# A nanobody against the helical face of an Hpt domain

A phenylalanine next to a methionine gave this site an oily patch, set among helices that also carried charged and small polar side chains. The target was an Hpt domain-containing protein from an unclassified Methylobacterium, and the binder was a nanobody. All structures and outcomes here were computed, not measured.

Target sequence: MPDRPSSEEVSLQAVEDHPIYDSDTLAELEVMFGRSHLMDLLSRLKVEIGSRLNGSASDRATLGHDAHTLLSVSGSLGFTDLSRRCFEIERACLRGEDLAAPLHAARMAAAGAIRAITDLETQG

Starting nanobody: QVQLQESGGGLVQAGGSLRLSCAASGGTFIITISAWFRQAPGKAREFAAGIIAFFDLIDYEDSVKGRFTISRDNAKNTMYLQMNSLKPEDTAVYYCAALVRVFDEDTWSFKPTLYWGKGTQVTVSS

In silico complex, binder last:
Amino acid sequence: MPDRPSSEEVSLQAVEDHPIYDSDTLAELEVMFGRSHLMDLLSRLKVEIGSRLNGSASDRATLGHDAHTLLSVSGSLGFTDLSRRCFEIERACLRGEDLAAPLHAARMAAAGAIRAITDLETQG
Amino acid sequence: QVQLQESGGGLVQAGGSLRLSCAASGGTFIITISAWFRQAPGKAREFAAGIIAFFDLIDYEDSVKGRFTISRDNAKNTMYLQMNSLKPEDTAVYYCAALVRVFDEDTWSFKPTLYWGKGTQVTVSS
């Protein structure tokens, strides 16, 4: 029977690739504010993702501003992958660089964040 | 390393007022959540008031709503708790807390970190 990778090896590989959120950050916020308030904050992050990355922005100044806002909200709630991708959008906007790749990466991270938030909401 | 320092505590008669301050220092940082917690003798620390800056949201525990007002002066990196109509049950050590966003150029990310002050005693005599 083929051996599957050790649980330690699989865990390290998954963590190194792309953590969607920092569970220690969310646990700390839950202790501070309680689960109900934390879930409200996460629900508001979903709204921010939809309004700022839904693809209707037409100029760099608007996109750069929206990316900056979303970077702050997501980063503060421990969604570090999305925060990083939004930082990359903001930098590309400021430097006049191509936006296709950073925007695609941010939208992928956003989809992961929304799924993770939905899962967190149903666990409790 | 961010440091938080509370001031303004003391002894006050019931019905009186106090204004607590919490000054933040220690380099370049952005505070995204500012909060006051309190711990009465023999009780768990509890949330009193908070500013969630990225949502323009101010929140209060029900027992202080209408009597306490939280505010922030971003230029001074200082947050305040105005406490009016104080009651003996408001007696506690008051702690400020801040969730700080520190940009890490090496990982291209923000690492949110929660900092606590050392606390300031508020005593309300009956």
């Amino acid at each position: 029977m083929p051996d599957r990778p050790s649980s330690e090896e699989v865990s390290l590989q998954a963590v190194e690739d792309h953590p969607i959120y920092d569970s220690d950050t969310l646990a700390e916020l839950e202790v501070m504010f309680g689960r109900s308030h934390l879930m409200d904050l996460l629900s508001r992050l979903k709204v921010e993702i939809g309004s700022r990355l839904n693809g209707s922005a037409s100029d760099r100044a608007t996109l750069g501003h929206d990316a900056h806002t979303l970077l702050s909200v997501s980063g503060s709630l421990g969604f570090t992958d999305l925060s990083r991708r939004c930082f990359e959008i903001e930098r590309a906007c400021l430097r006049g660089e191509d936006l296709a790749a950073p925007l695609h990466a941010a939208r992928m991270a956003a989809a992961g964040a929304i799924r993770a938030i939905t899962d967190l909401e149903t666990q409790g | 390393q961010v440091q938080l320092q509370e001031s303004g505590g003391g002894l006050v008669q019931a019905g009186g007022s106090l204004r607590l301050s919490c000054a933040a220092s220690g380099g370049t940082f952005i505070i995204t959540i500012s909060a006051w917690f309190r711990q009465a003798p023999g009780k768990a620390r509890e949330f009193a008031a908070g500013i969630i800056a990225f949502f323009d949201l101010i929140d209060y525990e029900d027992s202080v709503k209408g009597r306490f007002t939280i505010s922030r002066d971003n230029a001074k990196n200082t947050m305040y708790l105005q406490m009016n109509s104080l009651k003996p049950e408001d007696t506690a050590v008051y702690y400020c807390a801040a969730l700080v966003r520190v940009f890490d150029e090496d990982t291209w990310s923000f690492k949110p970190t929660l900092y606590w002050g050392k606390g300031t005693q508020v005593t309300v005599s009956s």

Numbering runs sequentially along each chain, without an antibody scheme. Every substitution was made in the binder's current lead, initially the starting design.

## The binding loops and the target's helices

The first candidate had glutamine in place of Ile52, valine in place of Leu99 and methionine in place of Phe110. The old residues touched the target's Leu41, Ser76 and Leu71, respectively. It was predicted to perform far worse than the starting design. No reliable pose emerged, so contacts could not explain the loss.

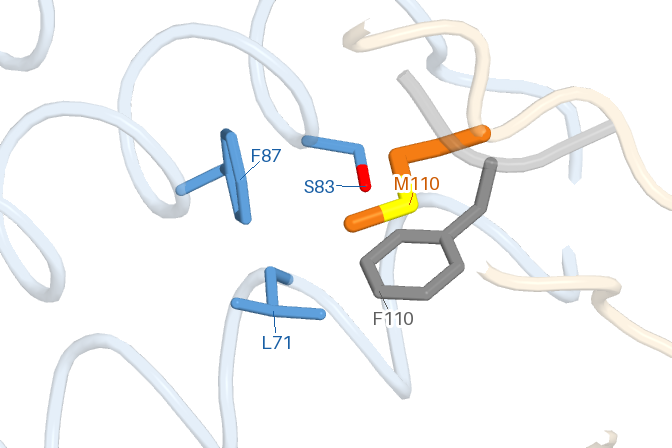
Methionine in place of Phe110 near the target's Leu71, Ser83 and Phe87, with old side chains gray, new ones orange and target residues blue. Each close-up shows one of several predicted models, with close polar atoms joined by dashes; some don't hold up in repeat predictions, and the text doesn't count them.

Next came serine in place of Phe54, isoleucine in place of Phe55 and arginine in place of Phe110. Those rings had covered the target's Val73, Ser76 and Leu77; Leu41, Arg44 and Val73; and Leu71, respectively. Predicted engagement waned. In a shifted pose, Ile55 still met the target's Arg44 and Val73, but Ser54 only grazed the surface and Arg110 found no lasting partner. Lost aromatic coverage was a likely cause.

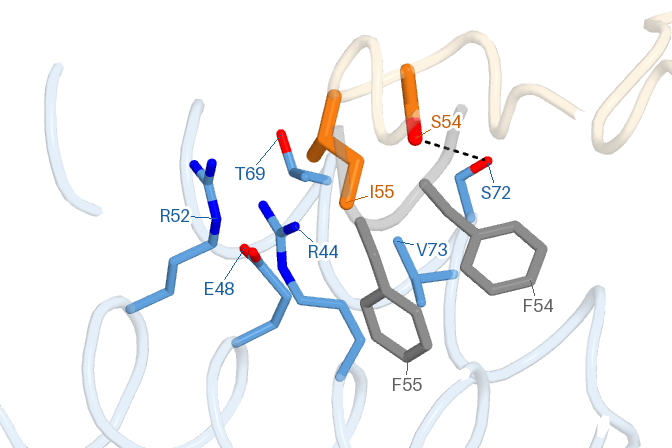
Isoleucine in place of Phe55 and serine in place of Phe54 near the target's Arg44, Thr69 and Val73, with the old binder overlaid on the new pose.

Another candidate carried leucine in place of Thr32, isoleucine in place of Phe55 and glutamine in place of Pro112. Thr32 had hydrogen-bonded to the target's Ser76, which Pro112 also touched, while Phe55 lay across the target's Leu41, Arg44 and Val73. It looked like a worse binder in the prediction, with a placement too uncertain to show why.

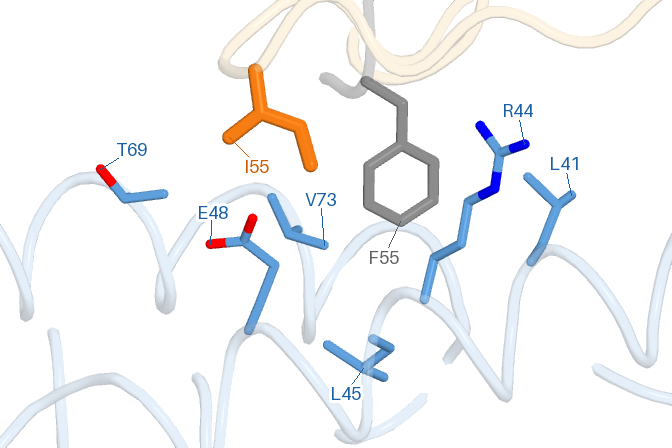
Isoleucine in place of Phe55 near the target's Leu41, Arg44 and Val73.

Aspartate in place of Ile52, phenylalanine in place of Trp108 and arginine in place of Leu114 followed. On the target, Ile52 had touched Leu41; Trp108 had touched Arg84, Phe87 and Arg91; and Leu114 had touched Met32. The predicted interaction was strengthened, and this became the current lead. The pose shifted, with Asp52 still against the target's Leu41 and Phe108 among its Leu71, Thr80, Ser83, Arg84 and Phe87. Arg114 kept the Met32 contact and formed a salt bridge with the target's Glu28. That charge pairing plausibly helped, though no substitution was tested alone.

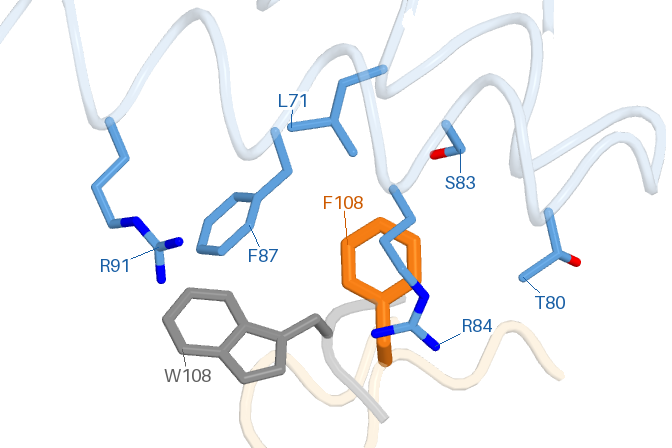
Phenylalanine in place of Trp108 near the target's Leu71, Arg84 and Phe87.

The next candidate had tyrosine in place of Phe54, serine in place of Ala98 and isoleucine in place of Leu99. Phe54 had rested on the target's Val73 and Ser76, Ala98 had brushed its Met32, and Leu99 had met its Leu29. Predicted engagement fell sharply. Without a dependable pose, the cause remained unclear.

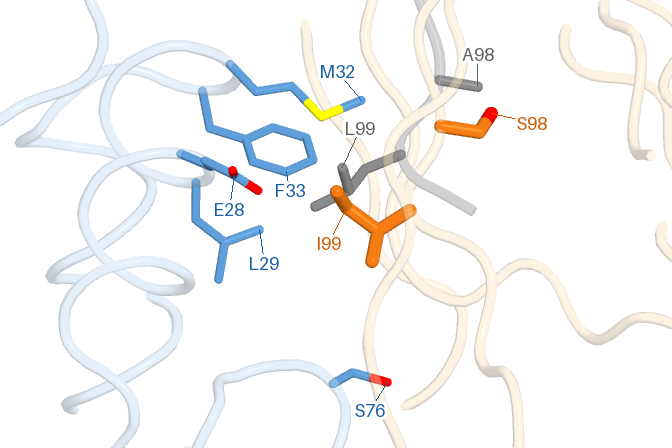
Isoleucine in place of Leu99 and serine in place of Ala98 near the target's Leu29, Met32 and Phe33.

## Around the target's His37 and Ser76

Threonine in place of Ile30 came with isoleucine in place of Leu57 and serine in place of Arg101. Ile30 had no regular partner, Leu57 touched the target's Asp40 and Leu41, and Arg101 hydrogen-bonded to its Ser76. The candidate was predicted to outperform the current lead and replaced it. Ile57 kept the old contacts and added the target's His37, including a backbone hydrogen bond. Thr30 stayed free and Ser101 only skimmed Ser76, so position 57 offered the likeliest explanation.

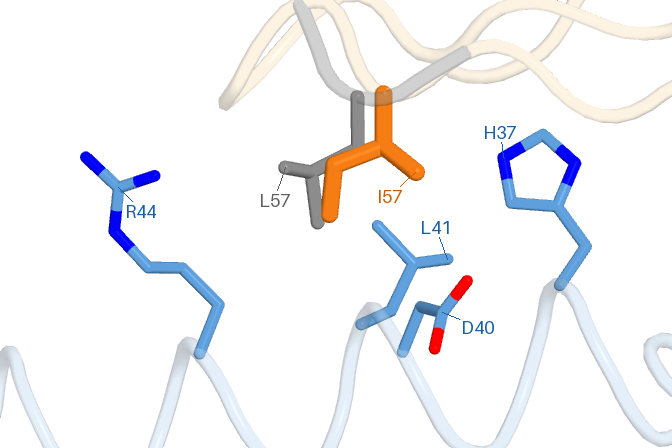
Isoleucine in place of Leu57 near the target's His37, Asp40 and Leu41.

Then came threonine in place of Ser34, aspartate in place of Ser101 and alanine in place of Pro112. The serines had grazed the target's Phe33 and Ser76, respectively, and the proline lay against its Thr25. Modelled engagement declined. Thr34 changed little and Asp101 hydrogen-bonded to Ser76, but Ala112 lost contact and the binder's Arg114 lost its salt bridge. Removing the rigid proline may have loosened this stretch of CDR3, the third binding loop.

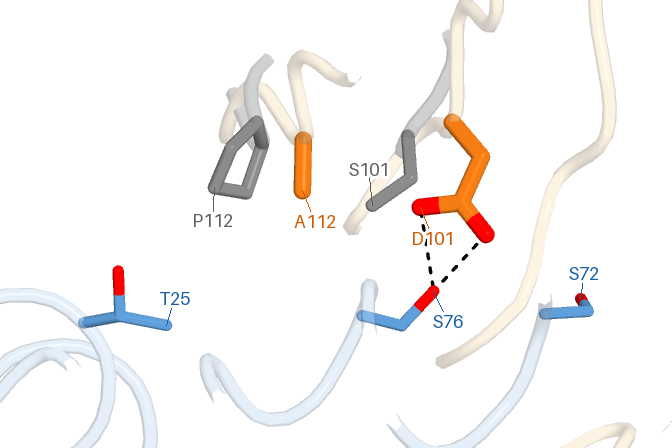
Aspartate in place of Ser101 and alanine in place of Pro112 near the target's Thr25 and Ser76.

Alanine in place of Gly50, serine in place of Phe54 and phenylalanine in place of Asp59 were tried together. Gly50 had lightly touched the target's His37, Asp59 lay against it, and Phe54 covered the target's Val73 and Ser76. The model suggested a worse binder. Phe59 reached the target's His37, Asp40 and Leu41, but the pose moved, the binder's Ile57 lost its backbone hydrogen bond, and Ala50 and Ser54 made only glancing contact. The new ring apparently could not offset those losses.

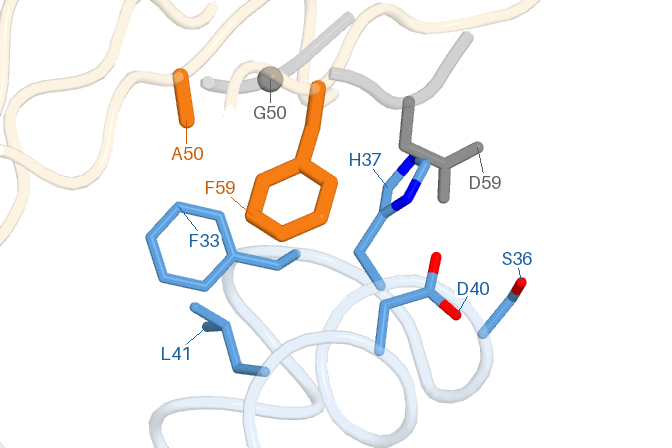
Phenylalanine in place of Asp59 and alanine in place of Gly50 near the target's Phe33, His37 and Asp40.

The following candidate had tyrosine in place of Ile57, proline in place of Asp59 and isoleucine in place of Thr107. Ile57 had touched the target's His37, Asp40 and Leu41, Asp59 its His37, and Thr107, faintly, its Arg84. The computed interaction grew stronger, making this the current lead. Tyr57 spanned the target's Phe33, His37, Asp40, Leu41 and Arg44, hydrogen-bonding to His37 and Asp40. Pro59 met Phe33 and His37, while Ile107 made no lasting contact. A ring with a polar tip seemed well suited to this partly oily, partly charged surface.

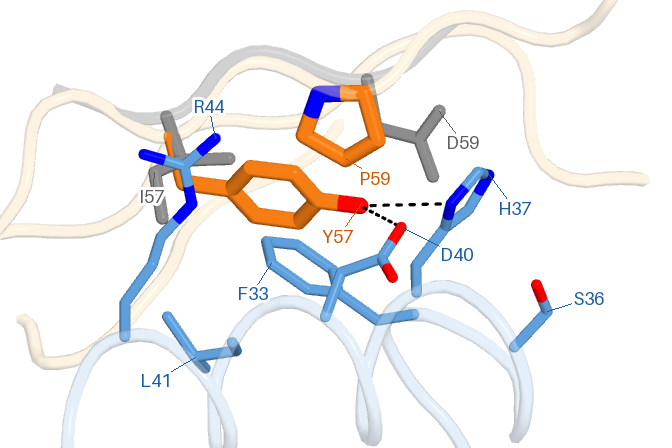
Tyrosine in place of Ile57 and proline in place of Asp59 near the target's Phe33, His37 and Asp40.

## The target's Glu28 and Phe87 flanks and Asp40 patch

Tyrosine in place of Glu105, tyrosine in place of Phe108 and valine in place of Arg114 came next. Glu105 had no stable partner, Phe108 touched the target's Ser83, Arg84 and Phe87, and Arg114 paired with its Glu28 alongside Val31 and Met32. Predicted engagement was reduced. Tyr105 stayed free, Tyr108 kept only Phe87, and Val114 touched Glu28 and Met32 without a charge to offer. Both flanks had probably lost some grip.

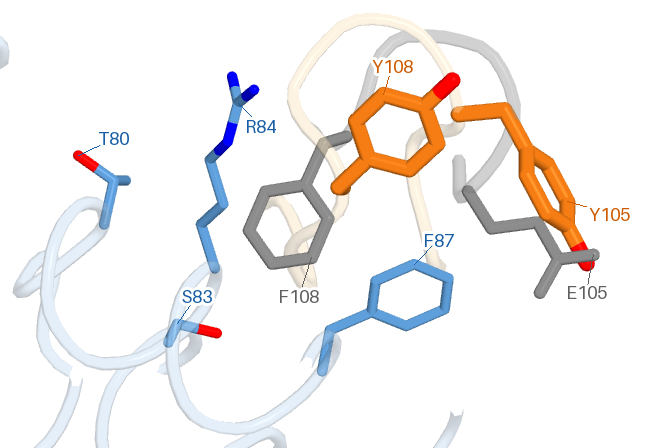
Tyrosine in place of Phe108 and of Glu105 near the target's Ser83, Arg84 and Phe87.

Another candidate combined phenylalanine in place of Tyr57, isoleucine in place of Leu99 and arginine in place of Pro112. Tyr57 had hydrogen-bonded to the target's His37 and Asp40, Leu99 touched its Glu28 and Leu29, and Pro112 its Thr25. Predicted performance was far worse. Phe57 lost those bonds and Ile99 moved to the target's Met32, while Arg112 gained a salt bridge with the target's Asp22 and hydrogen bonds nearby. The missing hydroxyl may have mattered, though isoleucine at 99 had also featured in an earlier large decline.

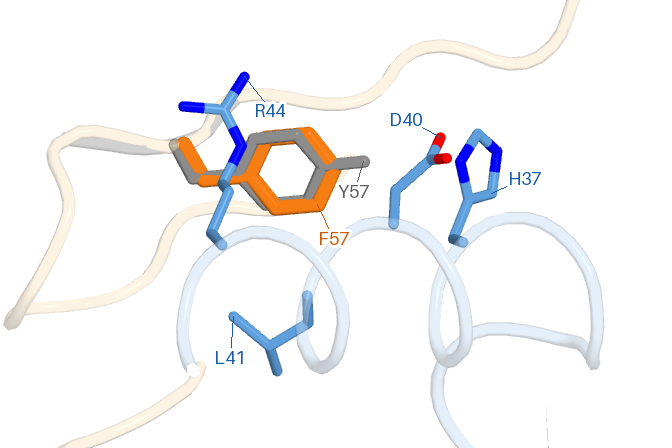
Phenylalanine in place of Tyr57 near the target's His37, Asp40 and Arg44, with the old binder overlaid on the new pose.

Isoleucine in place of Phe54 was joined by arginine in place of Tyr57 and tyrosine in place of Glu105. Phe54 had covered the target's Val73 and Ser76, Tyr57 stretched from its Phe33 to Arg44, and Glu105 was free. Modelled engagement waned. Ile54 kept the old contacts and added the target's Leu77, and Tyr105 found no partner. Arg57 formed a salt bridge with the target's Asp40 but sat near its Arg44, so repulsion and reduced coverage likely outweighed the pairing.

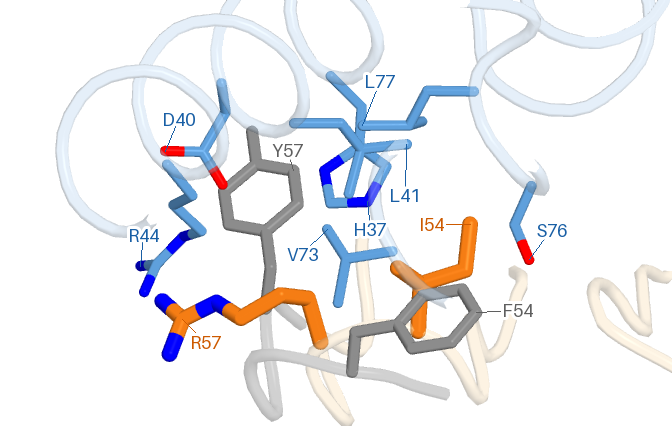
Arginine in place of Tyr57 and isoleucine in place of Phe54 near the target's Asp40, Arg44 and Val73.

## The target's Met32 and Phe33 and the neighboring helices

Tyrosine in place of Ile33, leucine in place of Tyr57 and tryptophan in place of Ala98 followed. Ile33 had nestled among the target's Leu29, Met32 and Phe33, Tyr57 lay along its His37 helix, and Ala98 brushed its Met32. This looked like a much worse binder in the model. Tyr33 met the target's Phe33 and Leu41 instead, Leu57 kept only Leu41, and Trp98 found no firm contact. The bulkier rings may have fitted poorly while leucine covered too little.

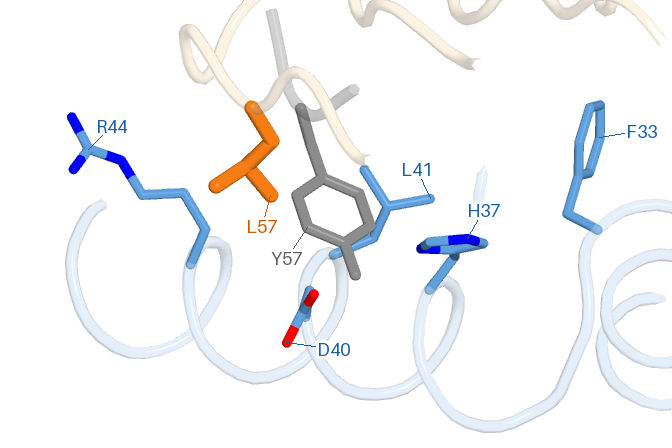
Leucine in place of Tyr57 near the target's Phe33, His37 and Leu41.

The next candidate carried isoleucine in place of Tyr57, glutamate in place of Phe110 and aspartate in place of Arg114. Tyr57 had bonded to the target's His37 and Asp40, Phe110 rested on its Gly75 and Ser76, and Arg114 paired with its Glu28. The predicted interaction was greatly weakened. In a shifted pose, Ile57 made no hydrogen bonds and Asp114 touched only the target's Met32. A new salt bridge from Glu110 to the target's Arg84 apparently could not compensate.

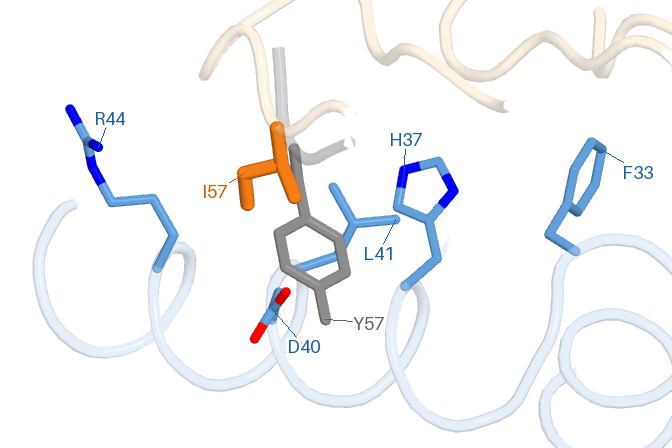
Isoleucine in place of Tyr57 near the target's His37, Asp40 and Leu41.

Then came asparagine in place of Tyr57, valine in place of Ala98 and asparagine in place of Phe108. Tyr57 had spanned the target's Phe33 to Arg44, Ala98 grazed its Met32, and Phe108 covered its Ser83, Arg84 and Phe87. Computed engagement dropped steeply. Asn57 only hydrogen-bonded to Arg44, Val98 still grazed Met32, and Asn108 retained just Phe87. Small polar side chains probably could not supply the surface the rings had.

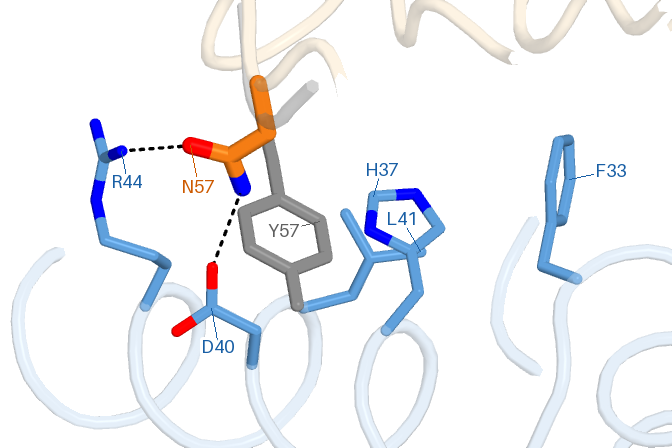
Asparagine in place of Tyr57 near the target's His37, Asp40 and Arg44.

Alanine in place of Ile33 accompanied isoleucine in place of Tyr57 and aspartate in place of Pro59. All the old residues touched the target's Phe33, with Ile33 also reaching its Leu29 and Met32, and the others its His37. The candidate was predicted to perform worse. Ile57 and Asp59 resumed their earlier contacts, leaving Phe33 to Ala33, which reached neither Leu29 nor Met32. Thinner coverage of the oily patch was the likely cost.

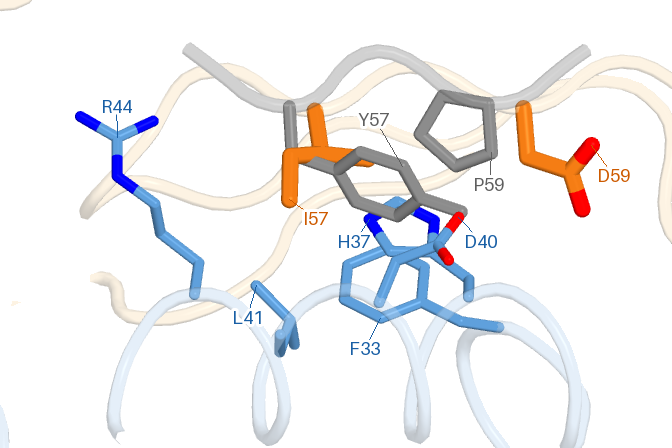
Isoleucine in place of Tyr57 and aspartate in place of Pro59 near the target's Phe33 and His37.

Histidine in place of Phe54, aspartate in place of Glu105 and tyrosine in place of Phe110 were combined. Phe54 had touched the target's Val73 and Ser76, Phe110 its Gly75 and Ser76, and Glu105 nothing consistently. Predicted engagement waned markedly. His54 hydrogen-bonded to the target's Ser72, Tyr110 lay against its Leu71 and Gly75, and Asp105 stayed free. Both rings had left Ser76, suggesting that this helix suited plain phenylalanine better.

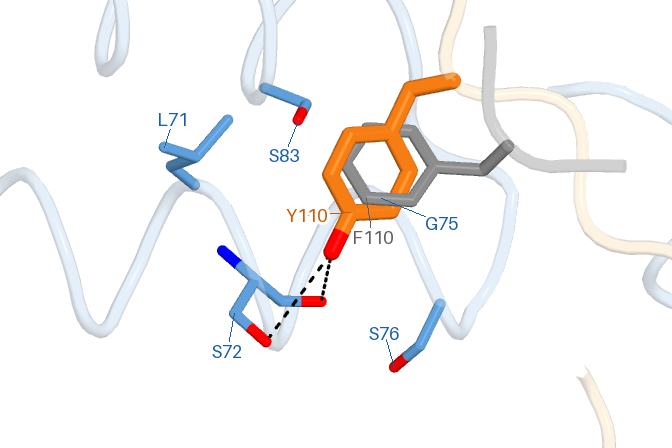
Tyrosine in place of Phe110 near the target's Leu71, Gly75 and Ser76.

A further candidate had isoleucine in place of Tyr57, glycine in place of Glu105 and aspartate in place of Arg114. Tyr57 had bonded to the target's His37 and Asp40, Glu105 was unengaged, and Arg114 paired with the target's Glu28. The model indicated a far worse binder. Ile57 touched only the target's Leu41, Gly105 stayed free, and Asp114 sat close to Glu28, probably turning attraction into repulsion.

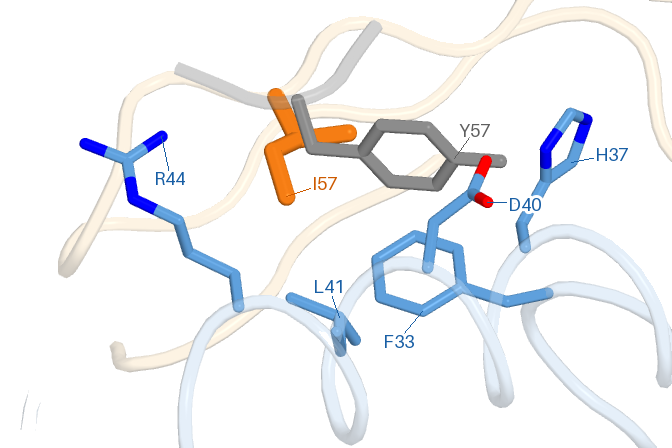
Isoleucine in place of Tyr57 near the target's His37, Asp40 and Leu41.

## The interface as a whole

The best design was the candidate that introduced Tyr57, Pro59 and Ile107, retaining Thr30, Asp52, Ser101, Phe108 and Arg114 from earlier leads. It was predicted to bind far better than the starting nanobody, with a confidently modelled interface.

Final nanobody: QVQLQESGGGLVQAGGSLRLSCAASGGTFTITISAWFRQAPGKAREFAAGIDAFFDYIPYEDSVKGRFTISRDNAKNTMYLQMNSLKPEDTAVYYCAALVSVFDEDIFSFKPTRYWGKGTQVTVSS

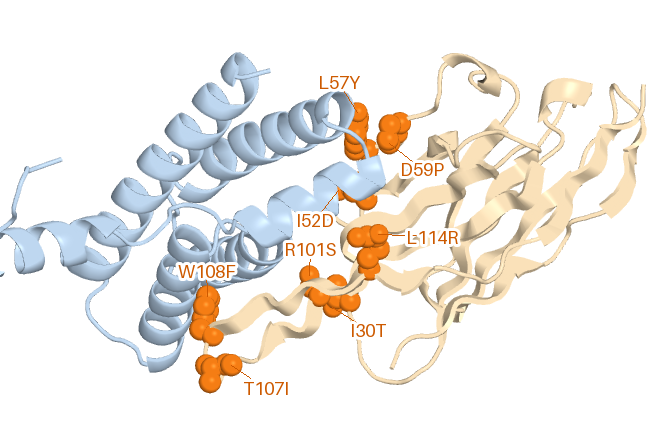
The whole final complex, with the target pale blue, the binder pale orange and side chains that differ from the start as orange spheres.

Because substitutions came in groups, individual preferences remained inferences. The predictions favored tyrosine at binder position 57, covering the target's Phe33 to Arg44 and hydrogen-bonding to His37 and Asp40, with proline nearby at 59. They favored arginine at 114 opposite the target's Glu28, isoleucine at 33 and leucine at 99 around its Leu29, and proline at 112 against its Thr25. Phenylalanine was preferred at 54 and 110 along the target's Ser76 helix, at 55 across its Leu41 and Arg44, and at 108 beside its Phe87.

The predictions argued against a negative charge facing the target's Glu28, a positive one beside its Arg44, larger residues at binder position 98, and smaller or more polar replacements for the phenylalanines. A new salt bridge or hydrogen bond elsewhere did not appear to repay the loss of these contacts.